Scientist: How does a nanobody grip a patch of greasy strand residues bordered by both acidic and basic side chains? That is the problem this DUF4258 domain-containing protein from Thermococcaceae poses.

The target is MLLTRHARERLIKRLAKRRSSERVYRALWDFLDRSKKLMINDEVVIFTDGRKSLVCVKLPCERLPLEEIRTRVRGISEPYECVFPDGKLGKTTVPSKFLEMIPDGIYCFYLNREKRSLYVGSESPLLAVTLRPAKRWERDS

The starting nanobody is QLQLVESGGGLVQAGGSMRLSCAASRNIRAYIMGWHRQAPGKQRELVAKIDDDTTDYADSVKGRFTISRDNTKNTVYLQMNSLKVEDTAVYYCAALLSFYVEPYWGQGTQVTVSS

Colleague: Every structure and binding effect here is a computed estimate, untested by experiment. Numbering is sequential along each chain rather than by antibody convention. Edits are always in the binder, and the residues they touch are the target's.

Scientist: Take p.Arg26Pro/p.Leu97Thr/p.Ser98Ile. Arg26 forms a salt bridge with target Asp42, Leu97 rests on Val44 and Val55, and Ser98 grazes Val129 and Thr130. What happens?

Colleague: The mutant ranks far below the starting design, our reference, and has no reliable pose. Losing a charge pair and hydrophobic cover may both hurt.

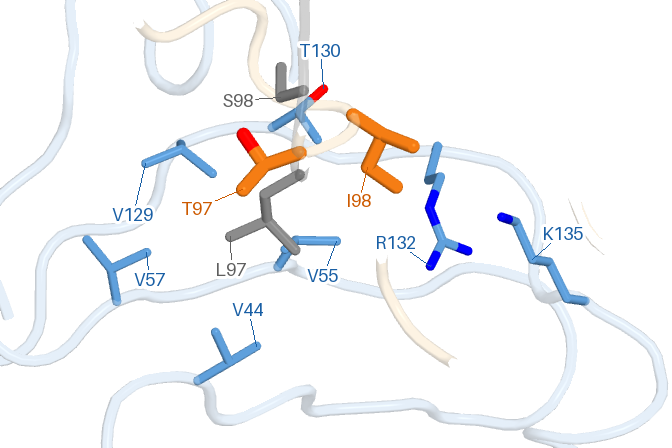
The p.Leu97Thr/p.Ser98Ile edits on the reference pose near target Val44, Val55, Val129 and Thr130, with old side chains gray, new ones orange and target residues blue. Here and below, any dashes link polar atoms that lie close in one sampled model; some don't hold up in repeat predictions, and the text doesn't count them.

Scientist: And p.Tyr31Gly/p.Tyr100His/p.Tyr104His? Tyr31 and Tyr104 hydrogen-bond to target Asn41 and Glu43 respectively, while Tyr100 lies against His6.

Colleague: It scores far below the reference, with no dependable placement. Glycine and the shorter histidine probably cannot maintain those hydrogen bonds.

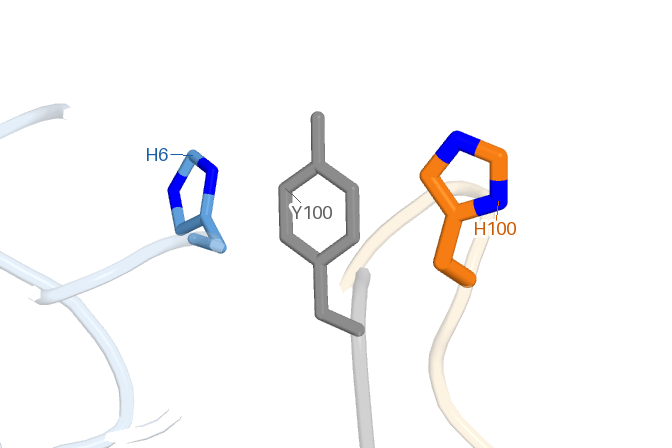
The p.Tyr100His edit on the reference pose, beside target His6.

Scientist: What about p.Asn27Trp/p.Ala30Ile/p.Val101Trp? Asn27 hydrogen-bonds to the target's Ile40 backbone, Ala30 touches Ile40 and Trp137, and Val101 meets Val129.

Colleague: This is expected to reduce affinity. The pose is uncertain, but three larger side chains may crowd the interface.

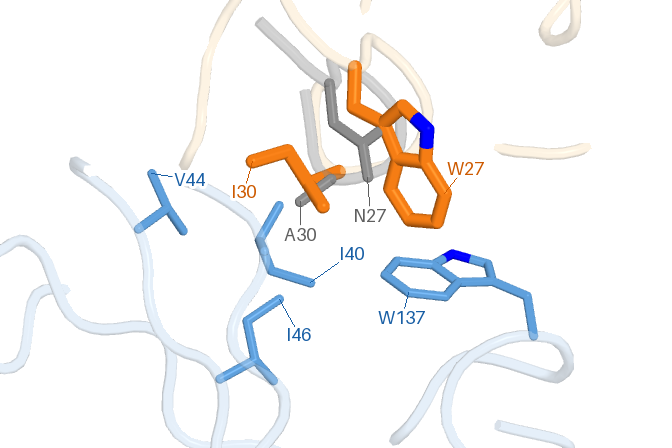
The p.Asn27Trp/p.Ala30Ile edits near target Ile40 and Trp137.

Scientist: In p.Arg29Ile/p.Ser98Thr/p.Val101Thr, Arg29 of CDR1 starts against target Trp137, while Ser98 and Val101 of CDR3 sit by Val129. How does it fare?

Colleague: It ranks higher and becomes the reference. Ile29 and Thr101 keep those contacts, Thr98 settles against target Val55 and Thr130, and binder Asp52 gains contact with Trp137. The extra methyl of Thr98 plausibly improves packing, though no edit is isolated.

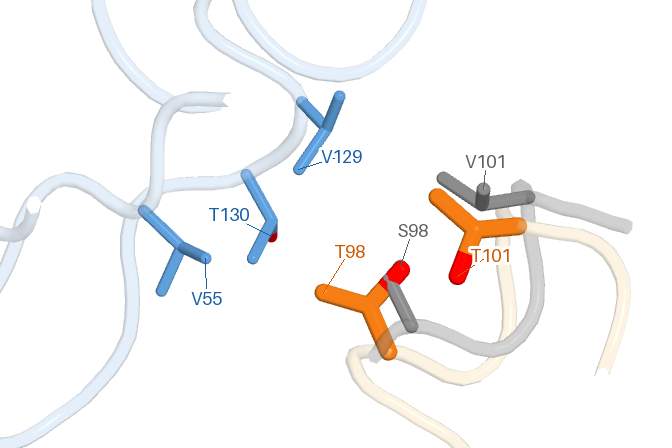
The p.Ser98Thr/p.Val101Thr edits with target Val55, Val129 and Thr130.

Scientist: And p.Asp52Gly/p.Tyr100Gln/p.Glu102Lys? Asp52 touches target Trp137, Tyr100 touches His6, and Glu102 has no stable partner.

Colleague: These edits are expected to enhance affinity, and all carry forward. Gln100 still meets His6, while Gly52 and Lys102 make no lasting contact, so the contacts leave the gain unexplained.

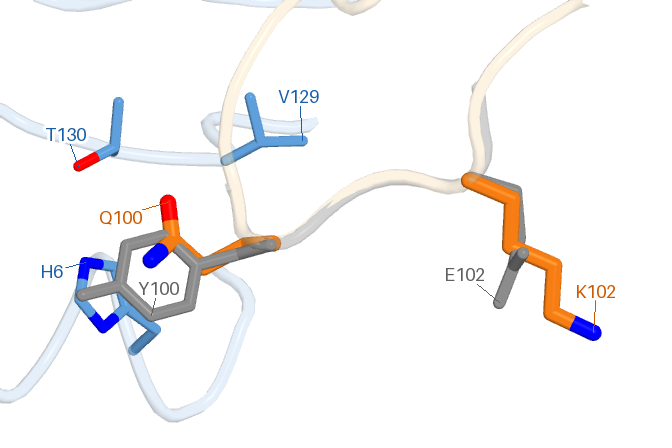
The p.Tyr100Gln/p.Glu102Lys edits with target His6, Val129 and Thr130.

Scientist: What does p.Thr98Asp/p.Pro103Ala do? Thr98 covers target Val55 and Thr130, and Pro103 has no steady contact.

Colleague: It ranks lower. Asp98 hydrogen-bonds to Thr130 but leaves Val55, and binder Asn27, Tyr31 and Tyr104 each lose a hydrogen bond. A carboxylate probably suits this greasy spot poorly.

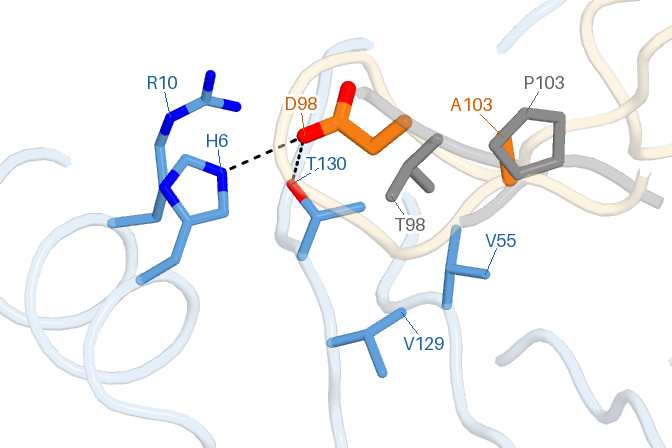
The p.Thr98Asp/p.Pro103Ala edits with target Val55, Val129 and Thr130.

Scientist: Consider p.Phe99Pro/p.Thr101Arg. Phe99 has no regular partner, and Thr101 touches target Val129.

Colleague: This mutant scores above the reference and replaces it. Arg101 reaches target Val57 as well as Val129, perhaps using its long hydrocarbon stem. Pro99 makes no steady contact but might stiffen CDR3.

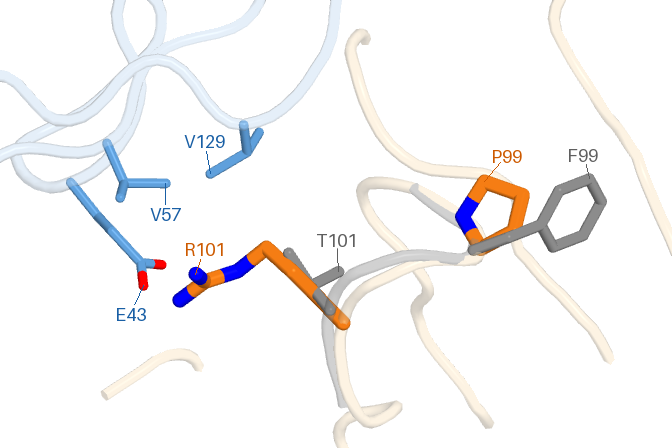
The p.Phe99Pro/p.Thr101Arg edits with target Glu43, Val57 and Val129.

Scientist: How about p.Asp51Tyr/p.Gln100Tyr/p.Arg101Phe? Asp51 pairs with target Lys135, Gln100 now hydrogen-bonds to His6, and Arg101 spans Val57 and Val129.

Colleague: It is expected to reduce affinity sharply. Phe101 keeps both valines and Tyr51 bonds to target Arg132, but the His6 hydrogen bond disappears, along with salt bridges from binder Asp51 to Lys135 and binder Asp53 to Arg136. Aromatic packing apparently cannot repay those polar losses.

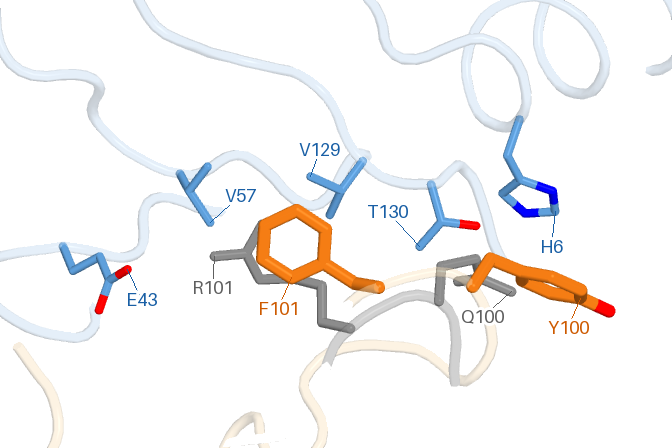
The p.Gln100Tyr/p.Arg101Phe edits with target His6, Val57 and Val129.

Scientist: And p.Leu96Gly/p.Gln100Tyr? Leu96 has no persistent contact, while Gln100 bonds to target His6.

Colleague: That ranks lower. Tyr100 touches His6 without the bond, and binder Thr98 and Arg101 lose Val55 and Val57 respectively. Glycine may loosen the loop.

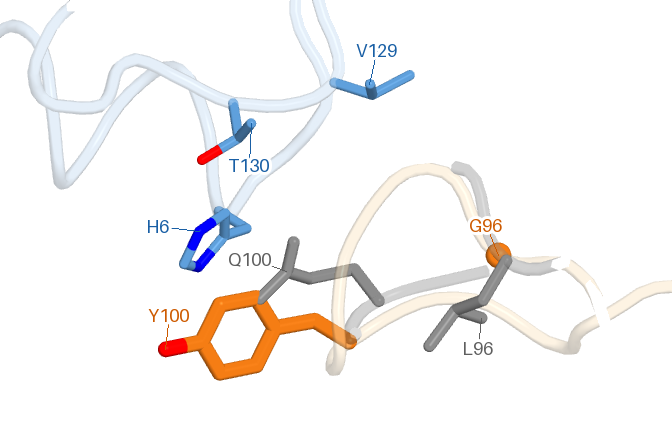
The p.Leu96Gly/p.Gln100Tyr edits with target His6, Val129 and Thr130.

Scientist: What of p.Asp56Ser/p.Gln100Tyr, which changes the same His6 partner plus a CDR2 residue lacking steady contacts?

Colleague: It scores below the reference. Tyr100 again lacks the hydrogen bond, and binder Thr98 loses Val55. The repetition suggests glutamine fits better, although tyrosine never arrives alone.

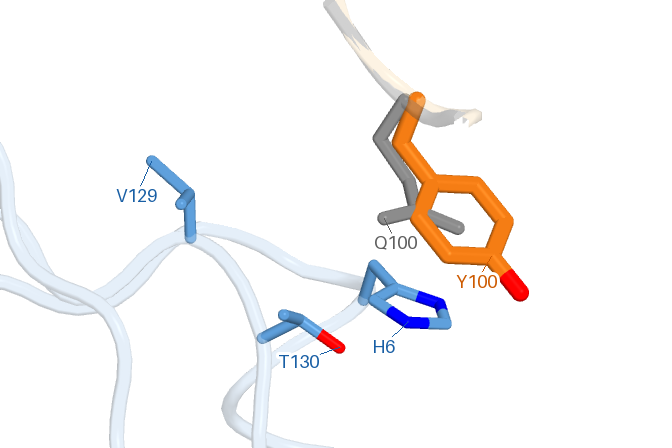
The p.Gln100Tyr edit with target His6, Val129 and Thr130.

Scientist: Take p.Tyr31Phe/p.Asp51Gly/p.Thr98Val. Tyr31 bonds to target Asn41, Asp51 pairs with Lys135, and Thr98 contacts Val55 and Thr130.

Colleague: The mutant ranks far lower and cannot be placed confidently. Removing two hydroxyls and a carboxylate likely sacrifices polar anchoring.

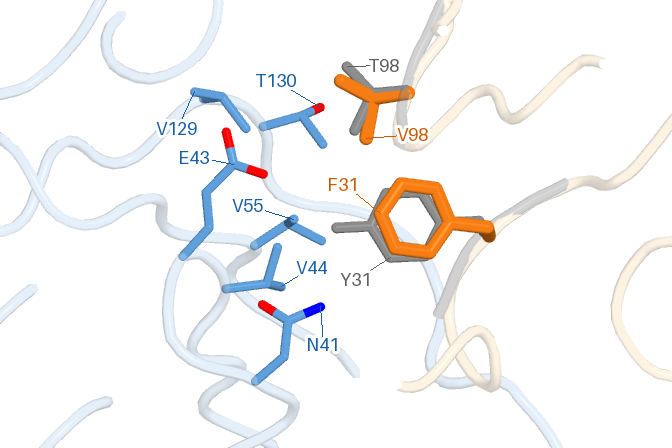
The p.Tyr31Phe/p.Thr98Val edits on the reference pose, near target Asn41, Val55 and Thr130.

Scientist: And p.Ile29Thr/p.Ala30Phe/p.Arg101Lys? In the reference, Ile29 and Ala30 both lie against target Ile40 and Trp137, and Arg101 against Val57 and Val129.

Colleague: It is expected to reduce affinity greatly, and no clear pose emerges. Phenylalanine may be too bulky, while threonine offers less hydrophobic surface.

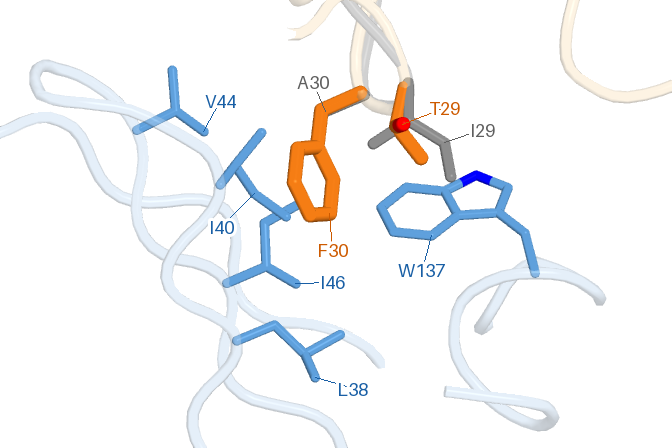
The p.Ile29Thr/p.Ala30Phe edits on the reference pose, near target Ile40 and Trp137.

Scientist: What about p.Asp51Trp/p.Thr98Met/p.Arg101Ile? These replace the partners of target Lys135, of Val55 and Thr130, and of Val57 and Val129.

Colleague: It scores far below the reference, without a trustworthy pose. The missing acid and reshaped CDR3 side chains could each contribute.

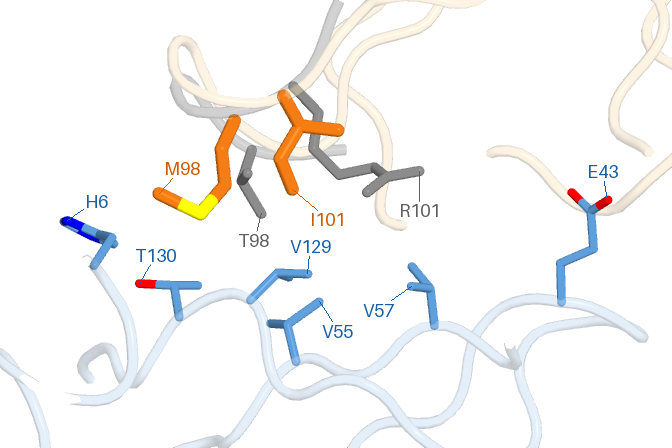
The p.Thr98Met/p.Arg101Ile edits with target Val55, Val57, Val129 and Thr130.

Scientist: How does p.Asn27Ile/p.Asp53Lys/p.Thr98Ala fare? Asn27 bonds to target Ile40 and Asn41, Asp53 pairs with Arg136, and Thr98 covers Val55 and Thr130.

Colleague: It ranks much lower. Ile27 keeps only its backbone bond to Asn41, Ala98 loses Val55, and Lys53 puts a positive charge near Arg136, probably turning attraction into repulsion.

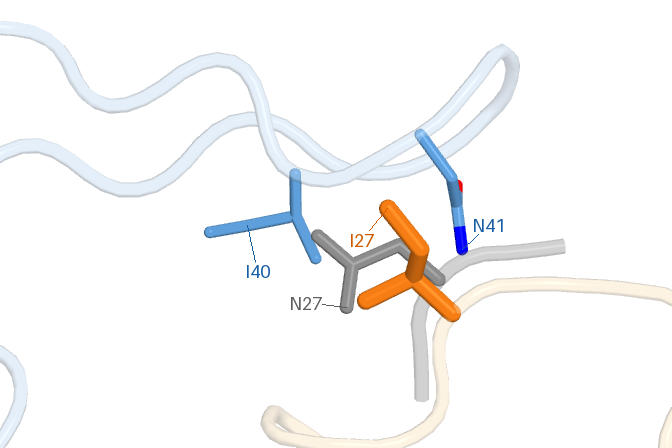
The p.Asn27Ile edit with target Ile40 and Asn41.

Scientist: And p.Ile29Arg/p.Gln100Tyr/p.Arg101Val? Ile29 touches target Ile40 and Trp137, Gln100 bonds to His6, and Arg101 meets Val57 and Val129.

Colleague: Restoring these starting residues is expected to reduce affinity markedly. Arg29 retains only Trp137, Val101 only Val129, and Tyr100 lacks the hydrogen bond. Binder Asn27 also loses its Ile40 bond and Thr98 its Val55 contact, suggesting both loops fit less closely.

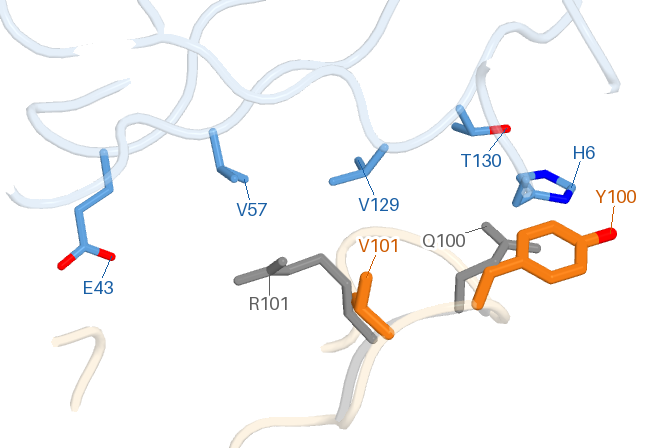
The p.Gln100Tyr/p.Arg101Val edits with target His6, Val57 and Val129.

Scientist: Consider p.Asn27His/p.Ile29Val/p.Ala30Arg. All three old residues touch target Ile40, and Ile29 and Ala30 also meet Trp137.

Colleague: This mutant scores far below the reference, with its placement unresolved. Every enlargement of Ala30 accompanies a loss, hinting at limited room, though other edits always come with it.

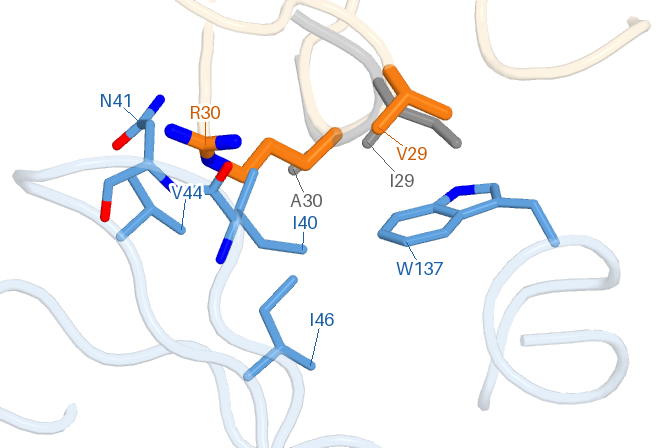
The p.Ile29Val/p.Ala30Arg edits on the reference pose, near target Ile40 and Trp137.

Scientist: Which design is best overall?

Colleague: The one carrying p.Arg29Ile/p.Asp52Gly/p.Ser98Thr/p.Phe99Pro/p.Tyr100Gln/p.Val101Arg/p.Glu102Lys. It ranks far higher than the start, with a confidently predicted interface.

Its sequence is QLQLVESGGGLVQAGGSMRLSCAASRNIIAYIMGWHRQAPGKQRELVAKIDGDTTDYADSVKGRFTISRDNTKNTVYLQMNSLKVEDTAVYYCAALLTPQRKPYWGQGTQVTVSS

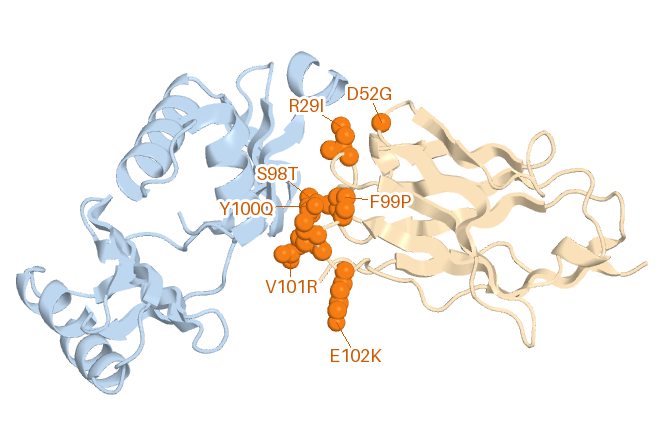
The whole final complex, with the target pale blue, the binder pale orange and side chains that differ from the start as orange spheres.

Scientist: So what does this target want from a binder?

Colleague: The predictions favor close hydrophobic packing surrounded by matched polar partners. In CDR1, that means hydrophobic Ile29 and small Ala30 against target Ile40 and Trp137. Around them, Arg26 pairs with target Asp42, Asn27 bonds to the Ile40 backbone, and Tyr31 bonds to Asn41. In CDR2, acidic Asp51 and Asp53 answer target Lys135 and Arg136.

In CDR3, they favor Leu97, compact Thr98 and long Arg101 over the target's valines, with Gln100 and Tyr104 hydrogen-bonding to target His6 and Glu43. They disfavor bulk at binder position 30, an acid at 98, tyrosine at 100, and giving up the salt bridges or hydrogen bonds. Because the edits come in groups, each single-position preference remains an inference.